Biochemist: The target is UPF0260 protein PA1299: MAAKVEPFWKRKTLAQLDQDEWESLCDGCGLCCLQKLEDEDDGSVYYTRIACKLLDLQSCRCTNYAERIRFVPDCIQLTPAQADEFQWLPPTCGYRLVAEGKDLPLWHHLVCGDPERVHKERISQSGRMLSETQVAEDDWEDYLIFRAG

The starting minibinder is: SFEEMSDEELLEYIYENGYNEKAIAFFIRRKFKDYFSEEQLDDIEDMVDRMLPYDRVDLVKAVTSEDGVENLREYYDLFRDMMARAKRRKRRR

Predicted structure:
Amino acid sequence: MAAKVEPFWKRKTLAQLDQDEWESLCDGCGLCCLQKLEDEDDGSVYYTRIACKLLDLQSCRCTNYAERIRFVPDCIQLTPAQADEFQWLPPTCGYRLVAEGKDLPLWHHLVCGDPERVHKERISQSGRMLSETQVAEDDWEDYLIFRAG
Amino acid sequence: SFEEMSDEELLEYIYENGYNEKAIAFFIRRKFKDYFSEEQLDDIEDMVDRMLPYDRVDLVKAVTSEDGVENLREYYDLFRDMMARAKRRKRRR
Repeated sequence: MAAKVEPFWKRKTLAQLDQDEWESLCDGCGLCCLQKLEDEDDGSVYYTRIACKLLDLQSCRCTNYAERIRFVPDCIQLTPAQADEFQWLPPTCGYRLVAEGKDLPLWHHLVCGDPERVHKERISQSGRMLSETQVAEDDWEDYLIFRAG
Repeated sequence: SFEEMSDEELLEYIYENGYNEKAIAFFIRRKFKDYFSEEQLDDIEDMVDRMLPYDRVDLVKAVTSEDGVENLREYYDLFRDMMARAKRRKRRR
């Protein structure tokens, strides 16, 4: 029987990925670009549906990725060196899954070839977000995402 | 329409359609209407709408278990606590 050629994210360590391969792990879910609130009493962190001003709310992609730090100094930058710290990312996040040695979901564009499937299957926050330019910060608490855990 | 589905049919729809939040909310409202007030059921619908897809998998397992009512009440209490405690925020860096 012919040996199956493994995809790059199974063949290579994270450090071996080139920039295009690294960037392609993003599934477009939009969660890492959402604003977060911290409870002042116990430090619990809550995601909101309020998105970074640079995020395209339908594609869940940054509209100015190359210069994002210039406009959003606090922008999260995921690097392979941080892989041991990826547990804060969604369990379906491509970066977290590959760092943990797990398979990508069938709806991931690297598996199915369709970058829109993450949106069609309602995995992403596409169409569920408001830009931070549209909502006063005092109102962000009205847009909390609920996590039971 | 969800109104025309039995609970079993609706649950099957949920499993097959990405744990759709509207289907879950309808299932919960119909199944648990005798255990929660209409205001609580409205809050639970809001809770489900605010949940991520993979968390909805756990919710459905919890509410279809033998302890479904108690489990749903625990989710409801956690949701209400989150909403009550998030009145002041600090942007996390």

Structural biologist: All structures and binding effects here are computed, and only experiments could confirm them.

Biochemist: What does mutating the binder's tyrosine 54 to aspartate do?

Structural biologist: It is predicted to be harmless but no help, so the starting design remains the parent. The ring in helix 4 lies against target Pro90 and Pro91, while the shorter aspartate keeps only Pro91. That ring contact seems dispensable here.

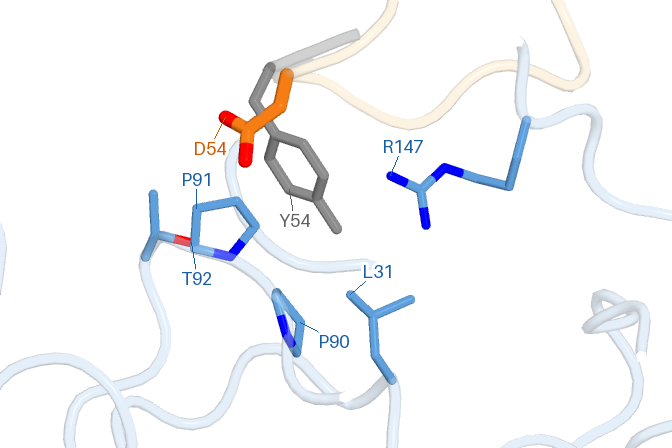
Tyrosine 54 to aspartate near target Pro90 and Pro91, with the old side chain gray, the new one orange and target residues blue. The close-ups each come from a single predicted structure, whose polar contacts are dashed; a bond that most other predictions lack is treated as absent in the text.

Biochemist: What about phenylalanine 79 to arginine, lysine 87 to methionine and arginine 91 to tyrosine together?

Structural biologist: This variant underperforms in silico and is dropped. Met87 gains contacts around target Leu37 and Tyr46, but Tyr91 loses the arginine's hydrogen bond to target Gln35. Arg79 also puts a charge against the target's hydrophobic Phe146. Either could outweigh the gain.

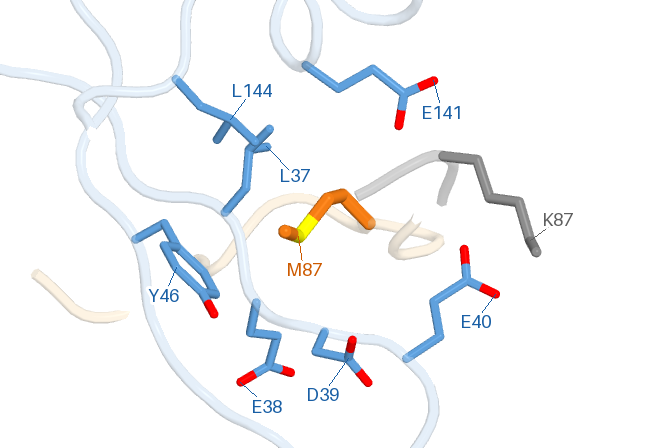
Lysine 87 to methionine near target Leu37, Tyr46 and Leu144, with the old binder overlaid on the new pose.

Biochemist: And arginine 89 to methionine?

Structural biologist: The predicted effect is positive, and this becomes the parent. In the binder's strand, arginine touches just target Leu37, whereas methionine also reaches Glu38, Asp39, Tyr46 and Leu144. A flexible, uncharged side chain probably suits this partly hydrophobic patch. Next door, binder Arg88 gains salt bridges to target Asp39 and Asp41.

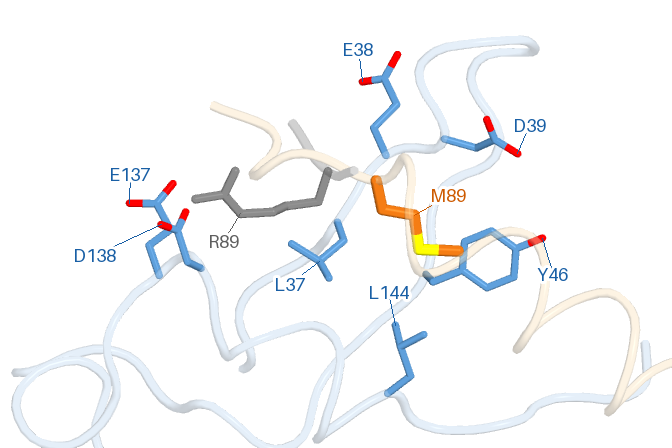
Arginine 89 to methionine among target Leu37, Tyr46 and Leu144.

Biochemist: How does proline 53 to phenylalanine fare?

Structural biologist: It outperforms the parent in silico and is carried forward. Proline, in helix 4, meets target Arg122 and Ile123; phenylalanine keeps only Ile123, perhaps as a better hydrophobic partner. The benefit may also be indirect, since binder Leu52 regains contact with target Arg147 and binder Tyr54 now hydrogen-bonds to target Trp107.

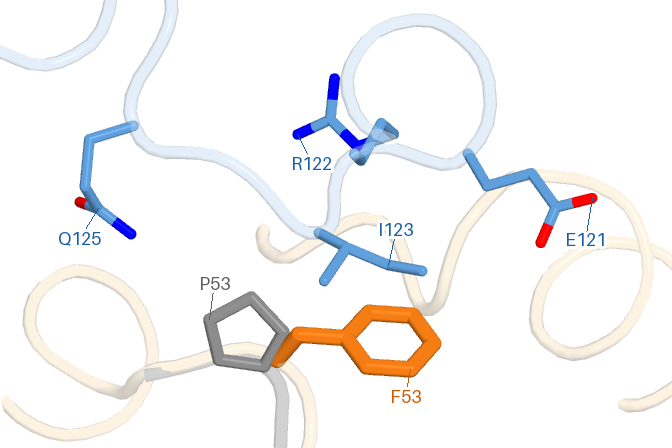
Proline 53 to phenylalanine beside target Arg122 and Ile123.

Biochemist: Suppose we combine methionine 47 to threonine, tyrosine 54 to aspartate and arginine 92 to glutamate.

Structural biologist: The set is predicted to be helpful, and all three enter the parent. Thr47 still touches target Phe146. Asp54 trades the tyrosine's contacts with target Thr92 and Trp107 for Pro91 and a salt bridge to Arg147. Glu92 keeps the backbone hydrogen bond to target Lys36 and adds a salt bridge with it. Better charge matching is plausible, but no single mutation can take the credit.

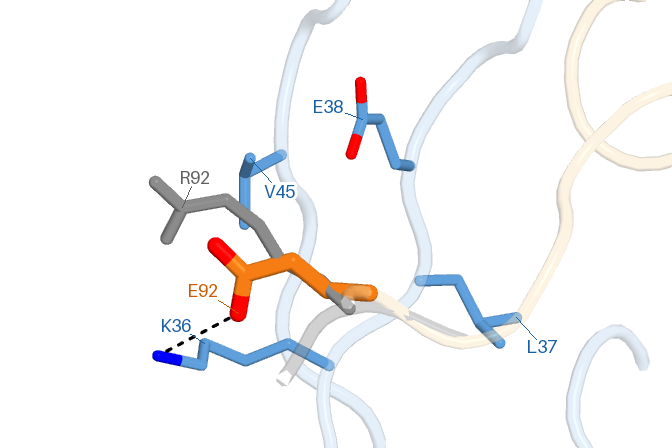
Arginine 92 to glutamate near target Lys36 and Val45.

Biochemist: Then threonine 47 to methionine, lysine 90 to arginine and glutamate 92 to tyrosine?

Structural biologist: The predicted effect is neutral, so the parent stays. Met47 still meets target Phe146, and Arg90 keeps its backbone bond to target Glu38. Tyr92 gives up the salt bridge to target Lys36 but spreads onto Leu37 and Glu38, which may compensate.

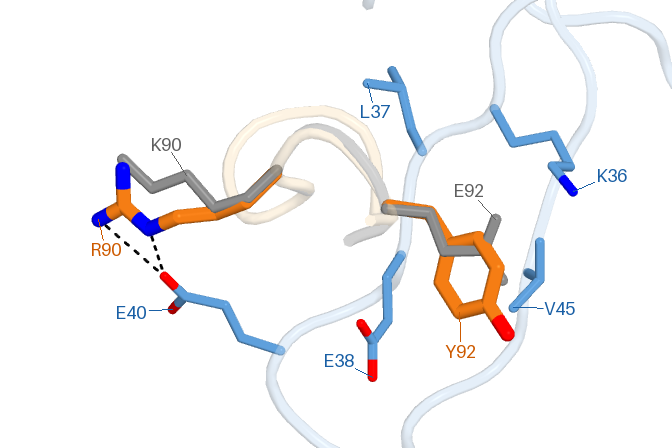
Glutamate 92 to tyrosine and lysine 90 to arginine along target Lys36, Glu38 and Glu40.

Biochemist: What happens with aspartate 54 to glutamine, arginine 56 to tryptophan and arginine 85 to tryptophan?

Structural biologist: The variant badly underperforms in silico and is discarded. Gln54 has no stable partner, and Trp56 loses the arginine's hydrogen bond to the backbone of target Arg122. Trp85 gains hydrophobic contacts but forfeits salt bridges to target Asp39 and Asp42. The added bulk apparently cannot replace those polar interactions.

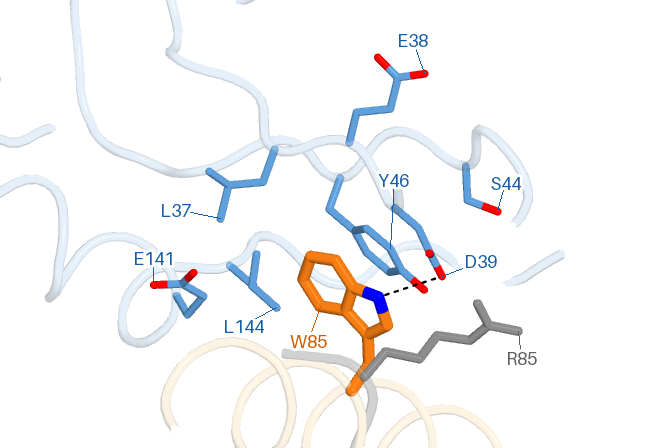
Arginine 85 to tryptophan near target Leu37, Asp39 and Tyr46.

Biochemist: How about glutamate 21 to aspartate?

Structural biologist: That is predicted to be harmful, so glutamate stays. Both acids, from helix 2, form salt bridges with target Arg122 and Arg128. The shorter reach may strain them, but the contacts give no clear explanation.

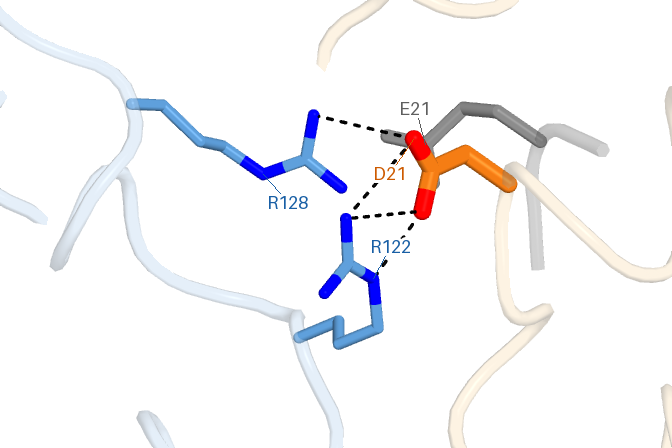
Glutamate 21 to aspartate facing target Arg122 and Arg128.

Biochemist: And lysine 87 to asparagine?

Structural biologist: It performs on a par with the parent in silico and is not adopted. Either side chain in helix 5 only grazes target Glu141, so there is probably little to lose.

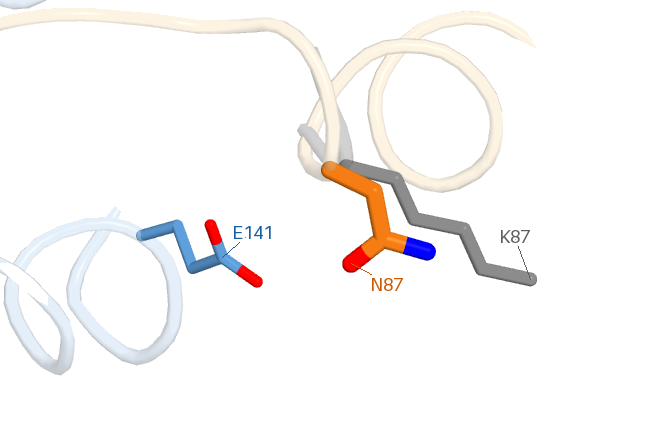
Lysine 87 to asparagine near target Glu141.

Biochemist: What of alanine 86 to leucine?

Structural biologist: The predicted effect is negative, and alanine is retained. Alanine just brushes target Glu141 and Leu144, while leucine rests against both. More contact need not help: leucine may crowd the site or shield the glutamate from water.

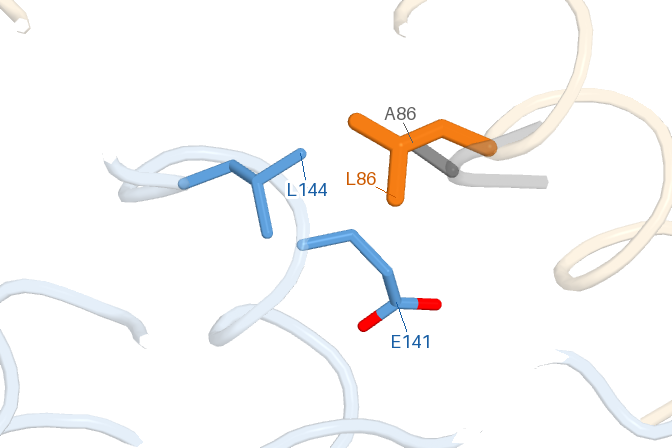
Alanine 86 to leucine beside target Glu141 and Leu144.

Biochemist: Does tyrosine 75 to glutamate change anything?

Structural biologist: It underperforms in silico, so the parent is unchanged. The tyrosine in helix 5 touches target Phe146 and Ala148. Glutamate keeps Ala148 and hydrogen-bonds to the backbone of target Gly149, but loses Phe146. The aromatic contact seems to be worth more.

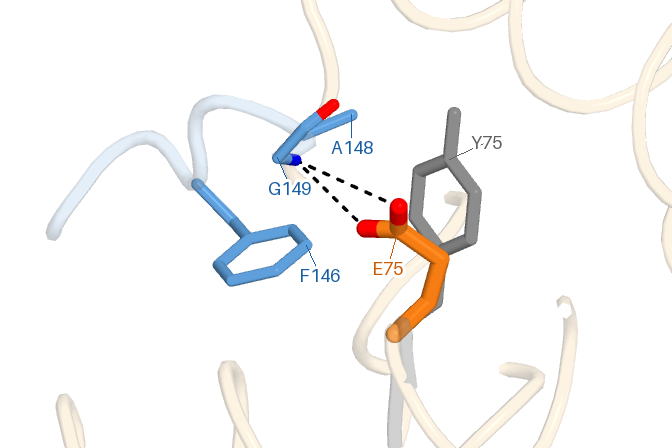
Tyrosine 75 to glutamate near target Phe146, Ala148 and Gly149.

Biochemist: Take aspartate 54 to tyrosine, methionine 89 to arginine and glutamate 92 to lysine.

Structural biologist: Together they are predicted to be harmful, and none is kept. Tyr54 replaces the salt bridge to target Arg147 with a hydrogen bond. Arg89 leaves the patch of target Leu37, Tyr46 and Leu144, and Lys92 loses both its backbone bond and its salt bridge to target Lys36. This fits methionine's earlier advantage, though the blame may be shared.

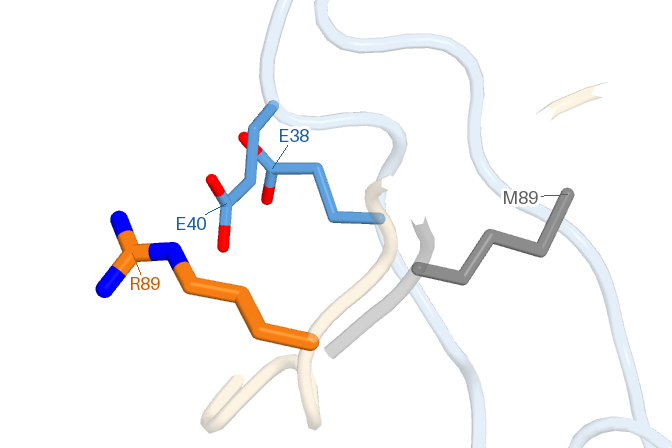
Methionine 89 to arginine near target Glu38 and Glu40, with the old binder overlaid on the new pose.

Biochemist: What about arginine 50 to glutamine?

Structural biologist: The predicted effect is strongly negative, so arginine stays. From helix 3, it hydrogen-bonds to the backbone of target Asp142 and Leu144, lies along Ile145 and Phe146, and pairs its own backbone with Phe146. Glutamine loses all of this and meets target Arg49 instead. Arginine's length and hydrogen-bond donors likely anchor this target loop.

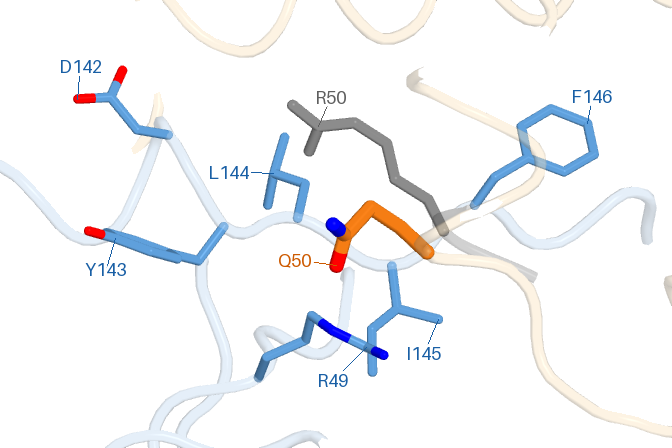
Arginine 50 to glutamine with target Arg49 and the stretch from Asp142 to Phe146.

Biochemist: And phenylalanine 53 to isoleucine, leucine 78 to serine and glutamate 92 to alanine?

Structural biologist: This variant underperforms by a wide margin in silico and is set aside. Ile53 still touches target Ile123, and Ser78 still touches target Phe146, but both offer less hydrophobic surface. Ala92 keeps its backbone bond to target Lys36 without the salt bridge. Binder Arg50 also loses side-chain contacts, so several losses may add up.

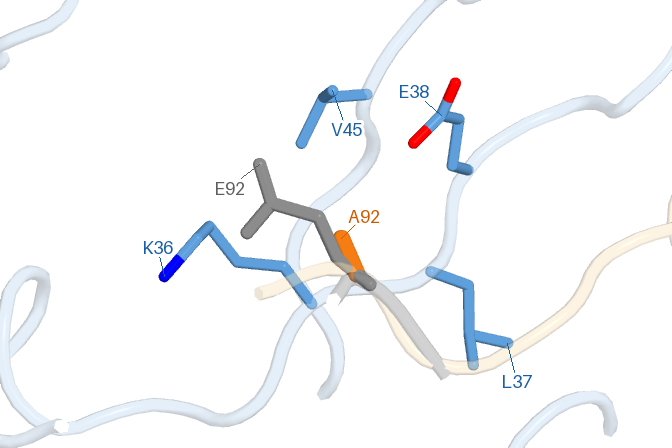
Glutamate 92 to alanine near target Lys36 and Leu37.

Biochemist: How does phenylalanine 79 to tyrosine do?

Structural biologist: It is predicted to be harmless, with no gain, so the parent stands. Either ring in helix 5 sits against target Phe146, and the extra hydroxyl appears to be tolerated.

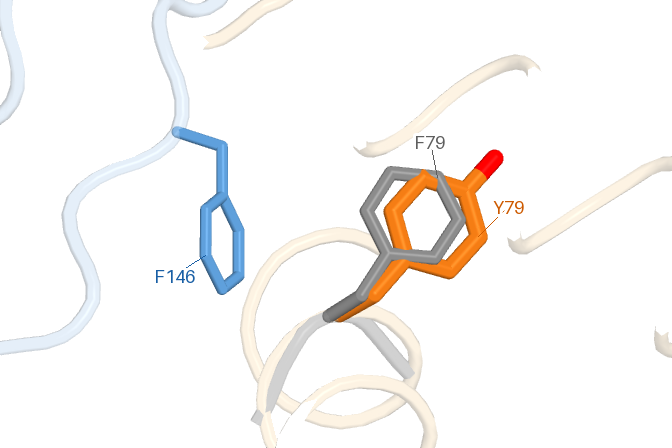
Phenylalanine 79 to tyrosine against target Phe146.

Biochemist: What about leucine 52 to phenylalanine, methionine 82 to isoleucine and alanine 86 to histidine?

Structural biologist: They are predicted to be very harmful and are not kept. In the binder's loop, Phe52 adds target Leu34, Tyr47 and Gln125 to leucine's contacts. Ile82 keeps methionine's partners, and His86 only skims target Glu141. Binder Arg50, however, loses its hydrogen bond to target Leu144, so the new shapes may disturb that anchor.

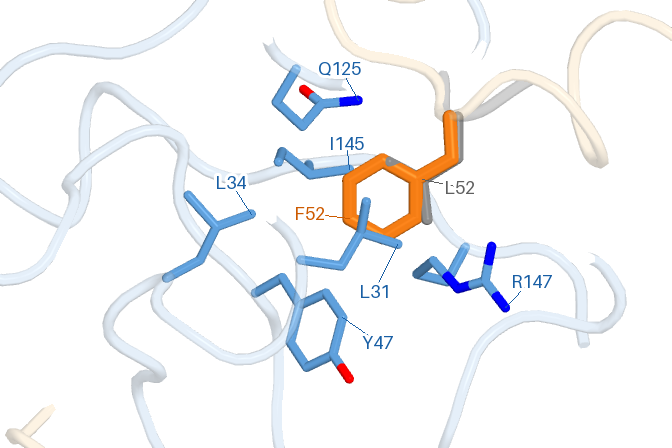
Leucine 52 to phenylalanine among target Leu31, Leu34, Tyr47 and Ile145.

Biochemist: And arginine 56 to tyrosine?

Structural biologist: It severely underperforms in silico, so arginine is retained. Although this helix 4 arginine sits near the like charges of target Arg122 and Arg128, it hydrogen-bonds to the Arg122 backbone. Tyrosine loses that bond, as tryptophan does, and hardly reaches Arg128. The bond may matter more than the repulsion.

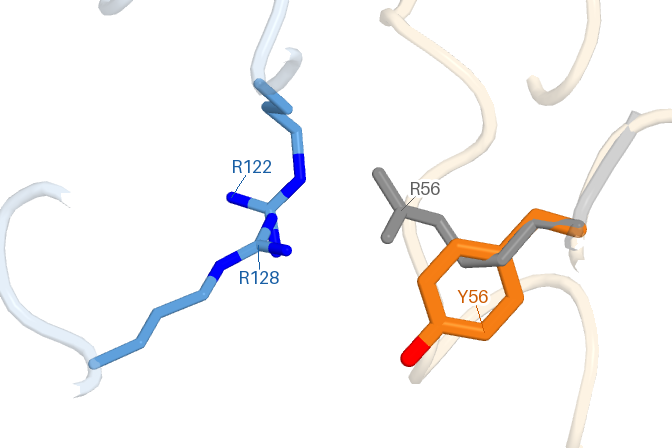
Arginine 56 to tyrosine near target Arg122 and Arg128.

Biochemist: What does lysine 90 to arginine do alone?

Structural biologist: The predicted effect is neutral, and lysine stays. The backbone bond to target Glu38 persists. Arginine gains a salt bridge to target Glu40, but binder Arg88 loses one to target Asp39, so the two may cancel.

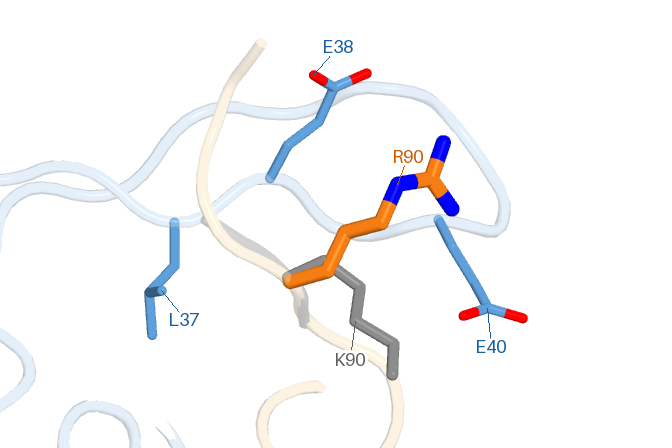
Lysine 90 to arginine beside target Glu38 and Glu40.

Biochemist: Which design is best overall?

Structural biologist: The one with methionine 47 to threonine, proline 53 to phenylalanine, tyrosine 54 to aspartate, arginine 89 to methionine and arginine 92 to glutamate. It far outperforms the starting design in silico, with a confidently predicted interface.

Its sequence is: SFEEMSDEELLEYIYENGYNEKAIAFFIRRKFKDYFSEEQLDDIEDTVDRMLFDDRVDLVKAVTSEDGVENLREYYDLFRDMMARAKRMKRER

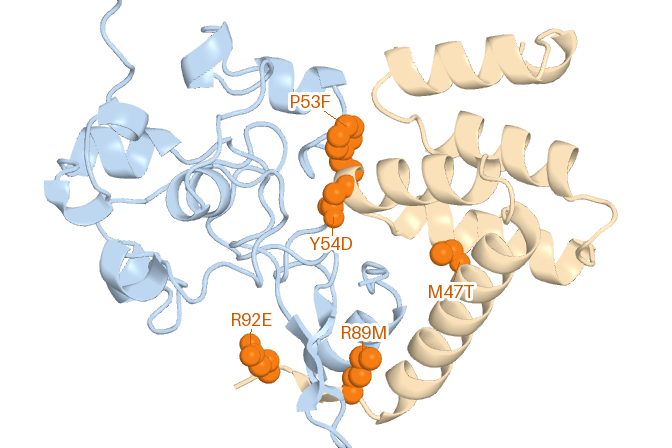
The final complex, with the target pale blue, the binder pale orange and side chains that differ from the start as orange spheres.

Biochemist: So what does this target want from a binder?

Structural biologist: The predictions favor surrounding target Phe146 with hydrophobic side chains, including binder Tyr75, Leu78, Met82 and an aromatic ring at 79. They also favor binder Phe53 against target Ile123, and Met89 against target Leu37, Tyr46 and Leu144, in a strand whose backbone pairs with target Lys36 and Glu38.

Binder Arg50 and Arg56 appear crucial for hydrogen-bonding to the target's backbone. Matching charges accompany them: binder Glu21 faces target Arg122 and Arg128, binder Asp54 and Asp55 face target Arg147, and binder Arg85 and Arg88 face the acidic loop around target Asp39. Binder position 92 seems to accept glutamate or tyrosine.

The predictions argue against replacing binder Arg50 or Arg56, shortening Glu21, enlarging Ala86, or putting a charge at 75 or 89.